Our target was an IraD/Gp25-like domain-containing protein from the TACK group.

Here is its sequence: MSLKSDLKLKFDEAGADLQVKDGDLQLAHEEENLAQAIVHRLMTDIGELEELGHPDYGSRLYDLLGQPNTEETRGLARTYVLEALSREPRIKEIVSVTVTPNSLDMNRIDIEIIVVPVGKRRPLTVFYSMLLEVV

And here is the starting minibinder: DSAAVRRLMSLARQLEDVFARLKEDRRRHPHEHNTPEAKALKREAISLLRQIYEVLMRDFAGDLGGVVDIRGIVRRNRHRFPPELFEALMRVL

Computed backbone of the complex, before any changes:
């Protein structure tokens, strides 16, 4: 049984034993849920969820799609990530957001996000890669 | 060959097509980055990326241990992907 199958059973309400019994697995799911939420927030265009009552959810990050991979564009990417994360209530502290050109593909940026979740001491790291495409 | 793999192939092909259309829009409008067509294509690309991410996290992520690395998930599961899919995912993610 893979670890993925065990985690899936934890999330199912169909009666999996692990769903209700393992505090360490539950804590791991909480961090995983925040990491997923961070990525979903970055992958949601701001304003997209306005009709669902969430006008400020999302990011402007993909406004940069199709722009050249310059220091200016990478600076905007960092700013847009910080803007999006500042509105995430499960983040206690944004430790760093670092944007670098990808070493193997100059049309790509790598974004390293390090945050401390509310109620936690240990940081959570998200590596997010984005293709820009230089014209 | 799972349903998740087939879904990822469909999504990756669609996303590459959207990227190709966005590249053509940029060529045709070199002085305008956010034409209405470009905005629509960017929204479509974001939606496809999100769908790819959701499949990867649901069916391929495994134990993340406080680190999420989407391309890392693809690399760790290389043996589960046809080579064409692996290469497409690494191009678009």
């Amino acid at each position: 049984m893979s670890l993925k199958s065990d985690l899936k059973l934890k999330f199912d309400e169909a009666g999996a034993d692990l769903q209700v019994k393992d505090g360490d697995l539950q804590l791991a799911h909480e961090e995983e849920n925040l990491a997923q939420a961070i990525v979903h927030r970055l992958m949601t265009d701001i304003g997209e969820l306005e009709e669902l009552g969430h006008p400020d959810y999302g990011s402007r990050l993909y406004d940069l799609l199709g722009q050249p991979n310059t220091e200016e564009t990478r600076g905007l990417a960092r700013t847009y990530v910080l803007e999006a994360l500042s509105r995430e209530p499960r983040i206690k502290e944004i430790v760093s957001v670092t944007v670098t050109p990808n070493s193997l593909d100059m049309n790509r940026i790598d974004i390293e996000i390090i945050v401390v979740p509310v109620g936690k001491r240990r940081p959570l790291t998200v590596f997010y890669s984005m293709l820009l495409e230089v014209v | 060959d799972s349903a998740a793999v087939r879904r990822l192939m469909s999504l990756a092909r669609q996303l590459e097509d959207v990227f190709a259309r966005l590249k053509e829009d940029r060529r045709r409008h070199p002085h305008e980055h956010n034409t209405p067509e470009a905005k629509a294509l960017k929204r479509e690309a974001i939606s496809l990326l999100r769908q790819i991410y959701e499949v990867l996290m649901r069916d391929f992520a495994g134990d993340l241990g406080g680190v999420v690395d989407i391309r890392g998930i693809v690399r760790r599961n290389r043996h589960r992907f046809p080579p064409e899919l692996f290469e497409a995912l690494m191009r678009v993610l």

Every structure and binding outcome you will meet was computed rather than measured.

The first variant, Y53F, made an interaction predicted to gain strength over the starting design. On the binder's second helix, both rings lay against target Gln36, Val39, His40 and Met43, so this partly nonpolar patch may simply have preferred a ring without a hydroxyl. Y53F became the template, the best design so far and the base for further replacements.

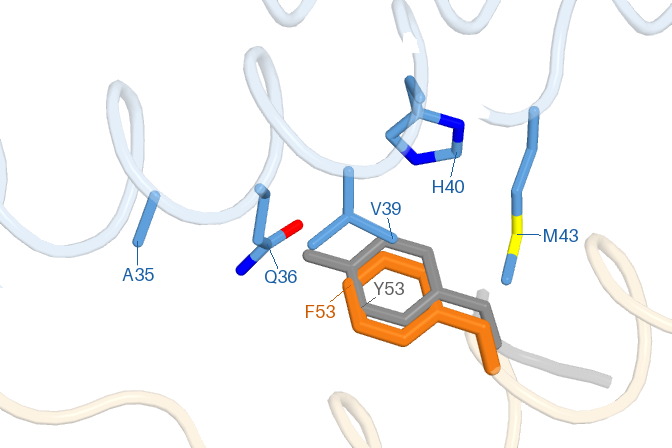
Y53F beside target Gln36, Val39, His40 and Met43, with the old side chain gray, the new one orange and target residues blue. Each close-up shows one of several predicted models, with close polar atoms joined by dashes; the text follows the consensus of the predictions, so the two can differ.

With V68L introduced, predicted affinity for the target rose. This residue on the binder's short strand kept its backbone hydrogen bonds to target Thr125 and Phe127. Valine had touched target Ala35, while the longer leucine also reached Gln36 and Val39, presumably filling the space better. Leu68 joined the template.

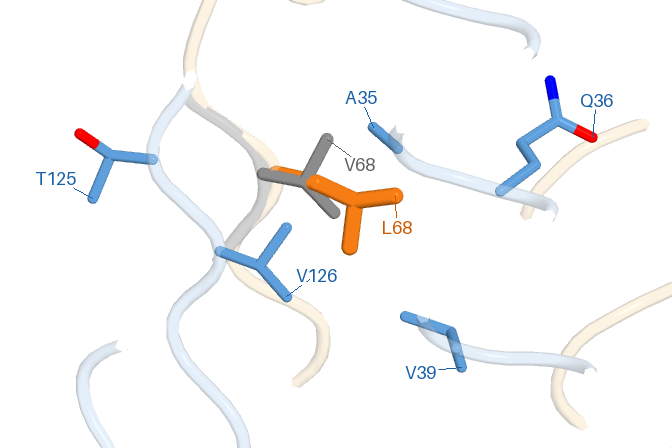
V68L among target Ala35, Gln36 and Val39.

Versus the template, F53V was probably the weaker binder, by prediction. Valine held on to target Met43 but lost Gln36, Val39 and His40, apparently too short to span the patch. Binder Arg43 also lost its salt bridge to target Asp45.

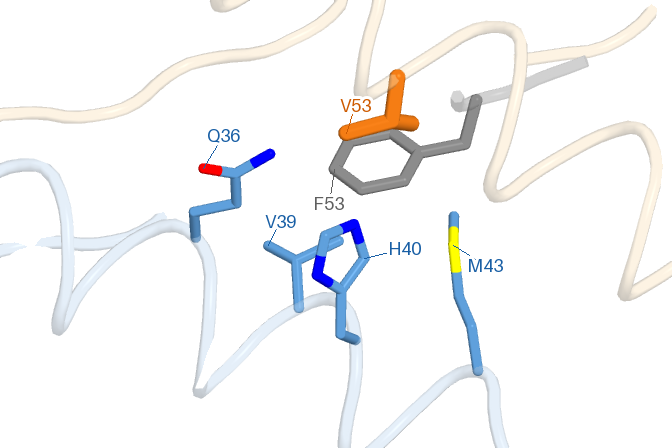
F53V facing target Gln36, Val39, His40 and Met43.

Modelling K42V/G66Y suggested far poorer binding. Lys42, on the binder's second helix, had hydrogen-bonded to the backbone of target Asp63 and Leu65, and the binder's loop residue Gly66 had paired with the backbone of target Thr125. This variant could not be placed reliably, so its new contacts were unknown, and neither replacement can take the blame alone.

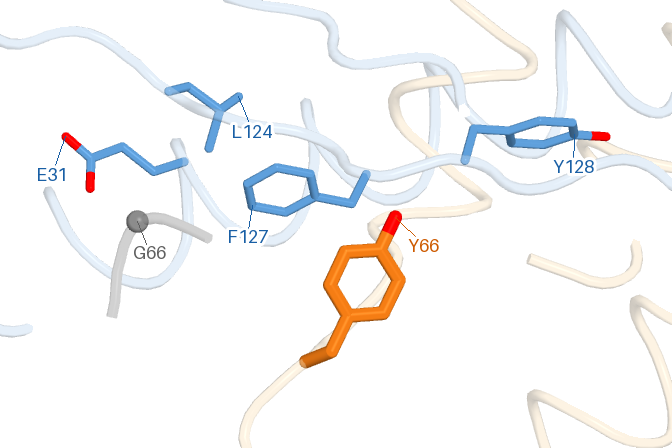
G66Y laid onto the template's pose, near target Glu31, Leu124, Phe127 and Tyr128.

Computed affinity following L68F turned out lower. The ring kept leucine's contacts and added target Val126, while the binder lost packing from Arg43 to target Asp45 and from Arg71 to target Ser129. Perhaps phenylalanine was too bulky to fit without disturbing other contacts.

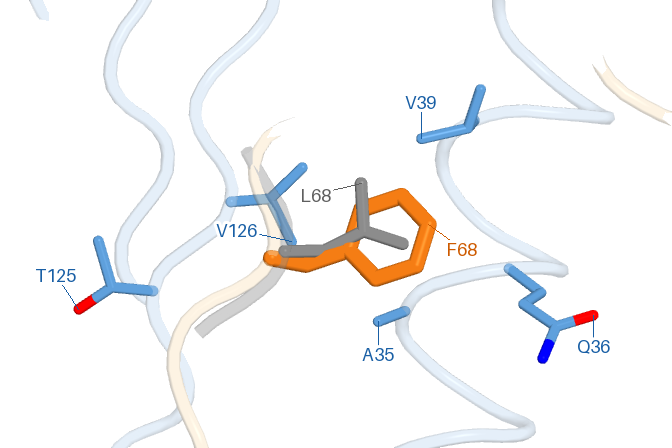
L68F among target Ala35, Gln36, Val39 and Val126.

With the template as the baseline, R43H kept predicted affinity about level. On the binder's second helix, histidine gave up the salt bridge to target Asp45, stayed against Glu48 and picked up Leu3. That bridge therefore seemed replaceable, though the template retained Arg43.

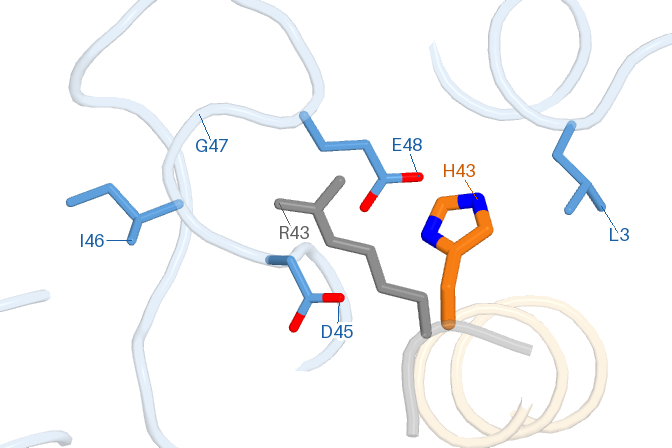
R43H near target Leu3, Asp45 and Glu48.

The modelled interaction of the D69N variant kept roughly the template's strength. Aspartate and asparagine, similar in shape, both rested on target Phe127, suggesting that charge mattered little at this spot on the binder's strand. Asp69 stayed.

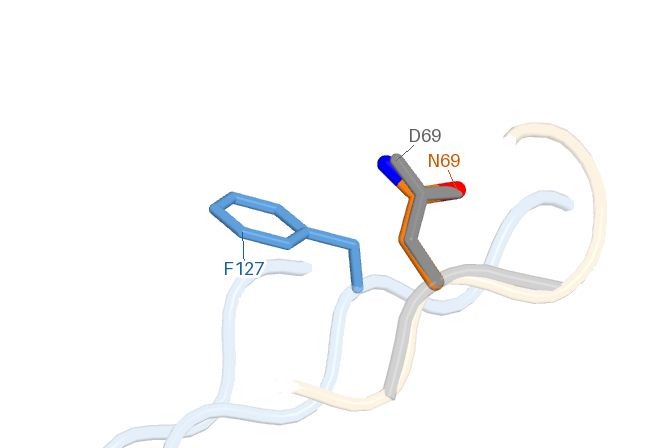
D69N beside target Phe127.

With K23W/G65Y introduced, expected affinity fell sharply. Lys23, on the binder's first helix, had touched target Val135, while Gly65 in the binder's loop had no consistent partner. No trustworthy arrangement of the complex emerged, so contacts cannot explain the loss. Either large ring might have been hard to accommodate.

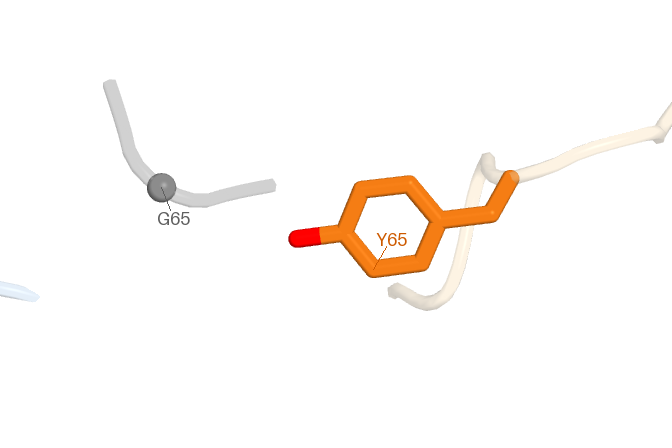
G65Y laid onto the template's pose, with no target residue near enough to draw.

Set against the template, D63P/I70V was predicted to be about as good a binder. Proline removed a negative charge from the binder's loop near target Glu32. On the binder's third helix, valine kept target Val39, lost Tyr128 and gained a backbone hydrogen bond with Phe127. Gains and losses may have cancelled, and neither replacement was kept.

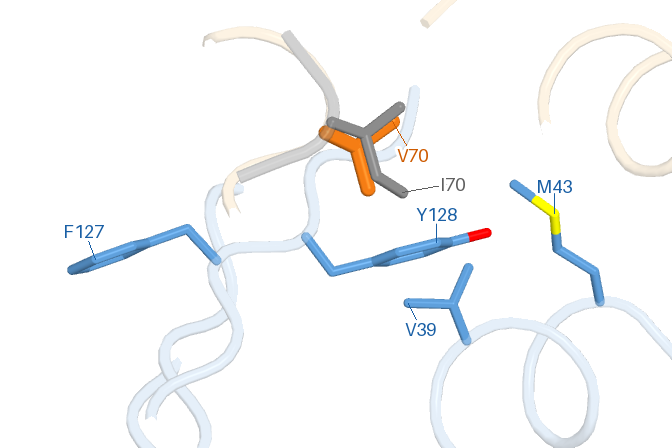
I70V near target Val39, Met43, Phe127 and Tyr128.

The calculation for I46S/L49D suggested better binding. Both of these second-helix positions had offered only nonpolar packing, with target Met43 and Tyr62 as shared partners. Now binder Ser46 hydrogen-bonded to target Glu48 and the backbone of Met43 and Asp45, while binder Asp49 kept its packing and hydrogen-bonded to target Tyr62. Satisfying these polar groups plausibly outweighed the loss of binder Lys42's bonds to the target backbone. The credit belongs to the pair, and both entered the template.

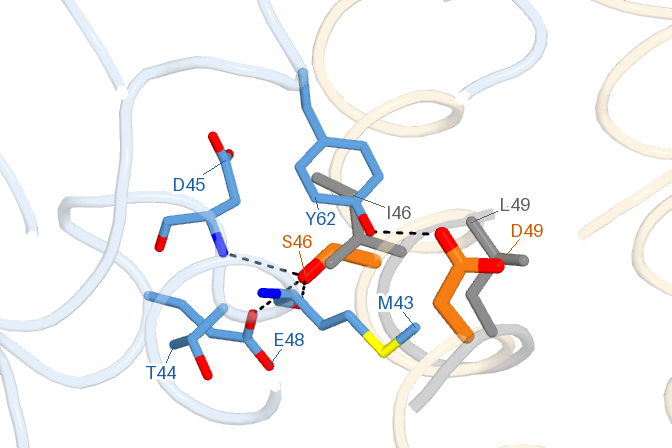
I46S/L49D among target Met43, Thr44, Asp45, Glu48 and Tyr62.

Predicted affinity after F53Y came out lower. The restored tyrosine added a hydrogen bond to the backbone of target Gln36 and a contact with His40, so contacts alone do not explain this. Stripping water from the hydroxyl may have cost more than the bond repaid, which would also fit the first variant.

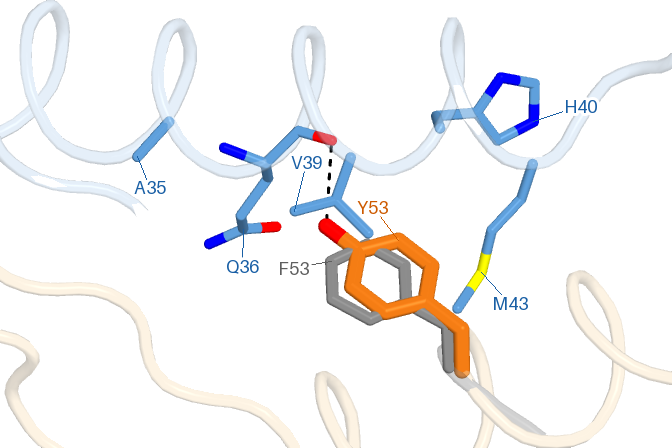
F53Y beside target Gln36, Val39, His40 and Met43.

Relative to the template, R43M/V92P greatly lowered computed affinity. Methionine lost the salt bridge to target Asp45, and proline, like valine before it, only grazed target Arg108. Binder Arg26 also lost its bridge to target Glu133. Since histidine had been tolerated at 43, proline straining the binder's fourth helix is a reasonable suspicion, but neither replacement was tried alone.

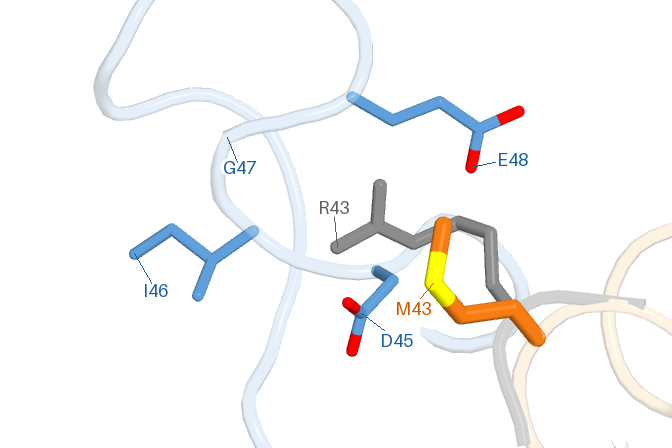
R43M near target Asp45, Ile46, Gly47 and Glu48.

The predicted interaction of K23Q/D69W lost much of the template's strength. Glutamine gave up a hydrogen bond to the backbone of target Val135, and tryptophan lay on target Leu18 instead of Phe127. The whole binder shifted, and its Gly66 and Leu68 lost their backbone bonds to target Thr125. That unpairing may explain the cost of these two replacements together.

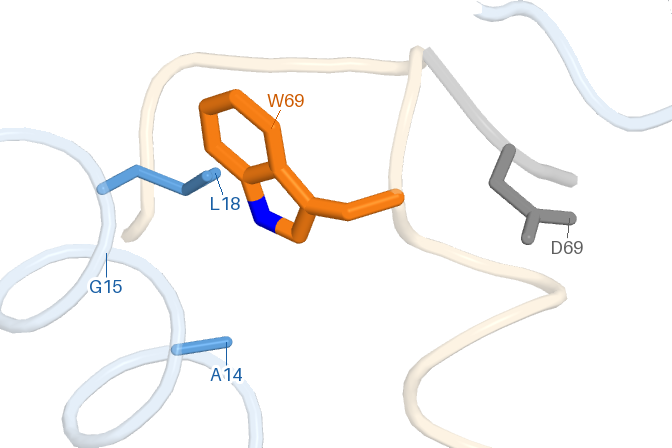
D69W near target Ala14, Gly15 and Leu18, with the old binder laid onto the new pose.

With L68V in place, modelled affinity fell. This time valine did reach target Ala35, Gln36 and Val39, but its backbone bonds to Thr125 and Phe127 disappeared, as did the one from binder Gly66. Leucine seemed to have the length to reach the target's helix while the strands stayed paired.

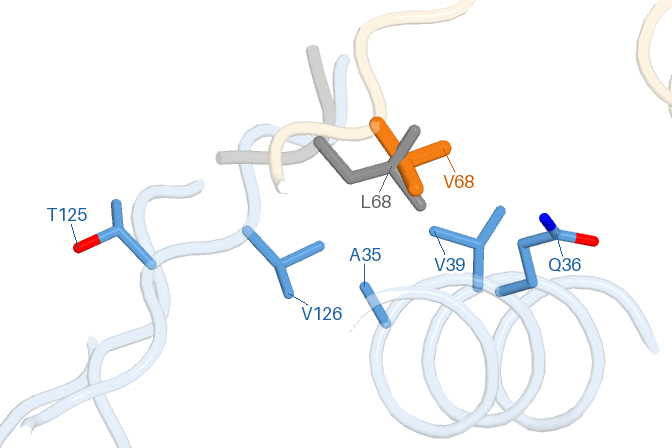
L68V among target Ala35, Gln36, Val39 and Thr125.

Compared with the template, R71F was expected to be the weaker binder. On the binder's third helix, phenylalanine removed a positive charge close to target Arg108 and still lay against Arg108 and Ser129. However, neighboring binder Ile70 lost touch with target Val39, which may have outweighed any relief from repulsion.

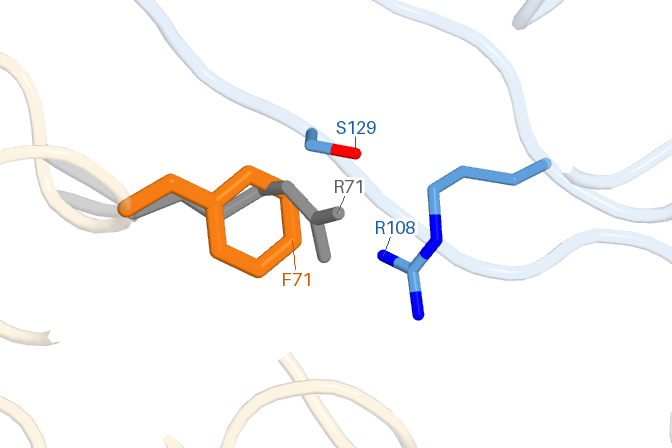
R71F beside target Arg108 and Ser129.

Modelling F53Q pointed to much poorer binding. Glutamine kept target Val39 and Met43 but lost Gln36. Elsewhere, binder Ile70 left target Val39, and binder Arg26 lost its bridge to target Glu133. A flexible polar chain was apparently a poor substitute for a broad nonpolar ring.

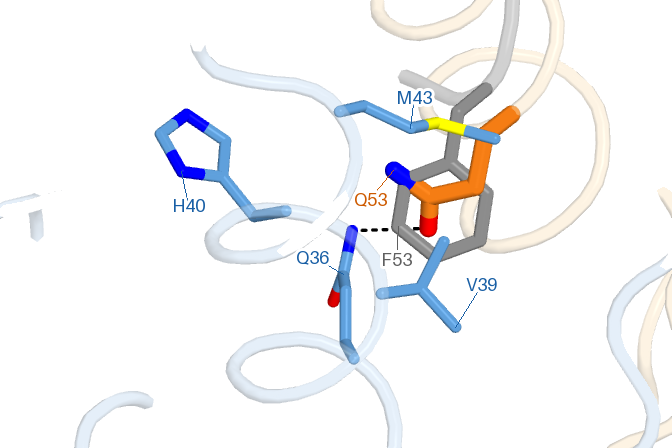
F53Q facing target Gln36, Val39, His40 and Met43.

Computed affinity following L93V turned out essentially unchanged. The binder's terminal residue hydrogen-bonded to target Arg108 through its own backbone in both cases, which likely made the side chain unimportant. The template kept Leu93.

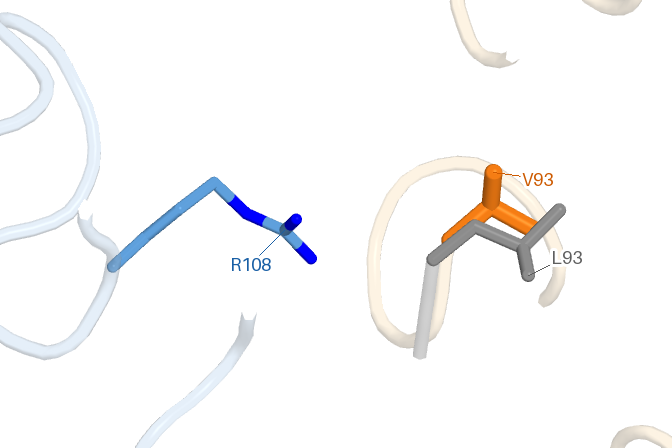
L93V beside target Arg108.

So the best design overall carried I46S/L49D/Y53F/V68L. It was predicted to bind far better than the start, and its interface was modelled with confidence.

Here is its sequence: DSAAVRRLMSLARQLEDVFARLKEDRRRHPHEHNTPEAKALKREASSLDRQIFEVLMRDFAGDLGGVLDIRGIVRRNRHRFPPELFEALMRVL

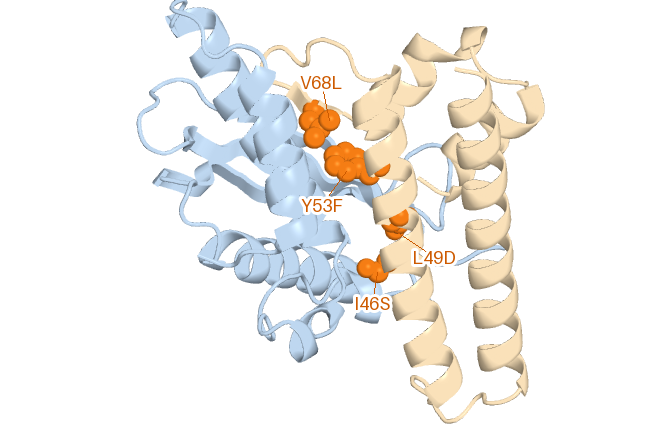
The whole final complex, with the target pale blue, the binder pale orange and side chains that differ from the start as orange spheres.

What did this target want from a binder? The predictions favored two well-fitted nonpolar side chains against the target helix bearing Ala35, Gln36, Val39 and Met43. At binder position 53, that meant phenylalanine over tyrosine, valine and especially glutamine. At 68, it meant leucine, with valine apparently too short and phenylalanine too large. Beside that patch they favored a small polar pair, binder Ser46 and Asp49, hydrogen-bonding to target Glu48, Tyr62 and nearby backbone.

They also favored keeping binder Arg71, and keeping the backbones of binder Gly66 and Leu68 paired with the target strand at Thr125 and Phe127. Modest replacements at binder positions 43, 69 and 93 made little difference. The combinations to avoid put large rings at binder positions 65, 66 or 69, or proline in the fourth helix, although each of these came with a second replacement that may have shared the cost.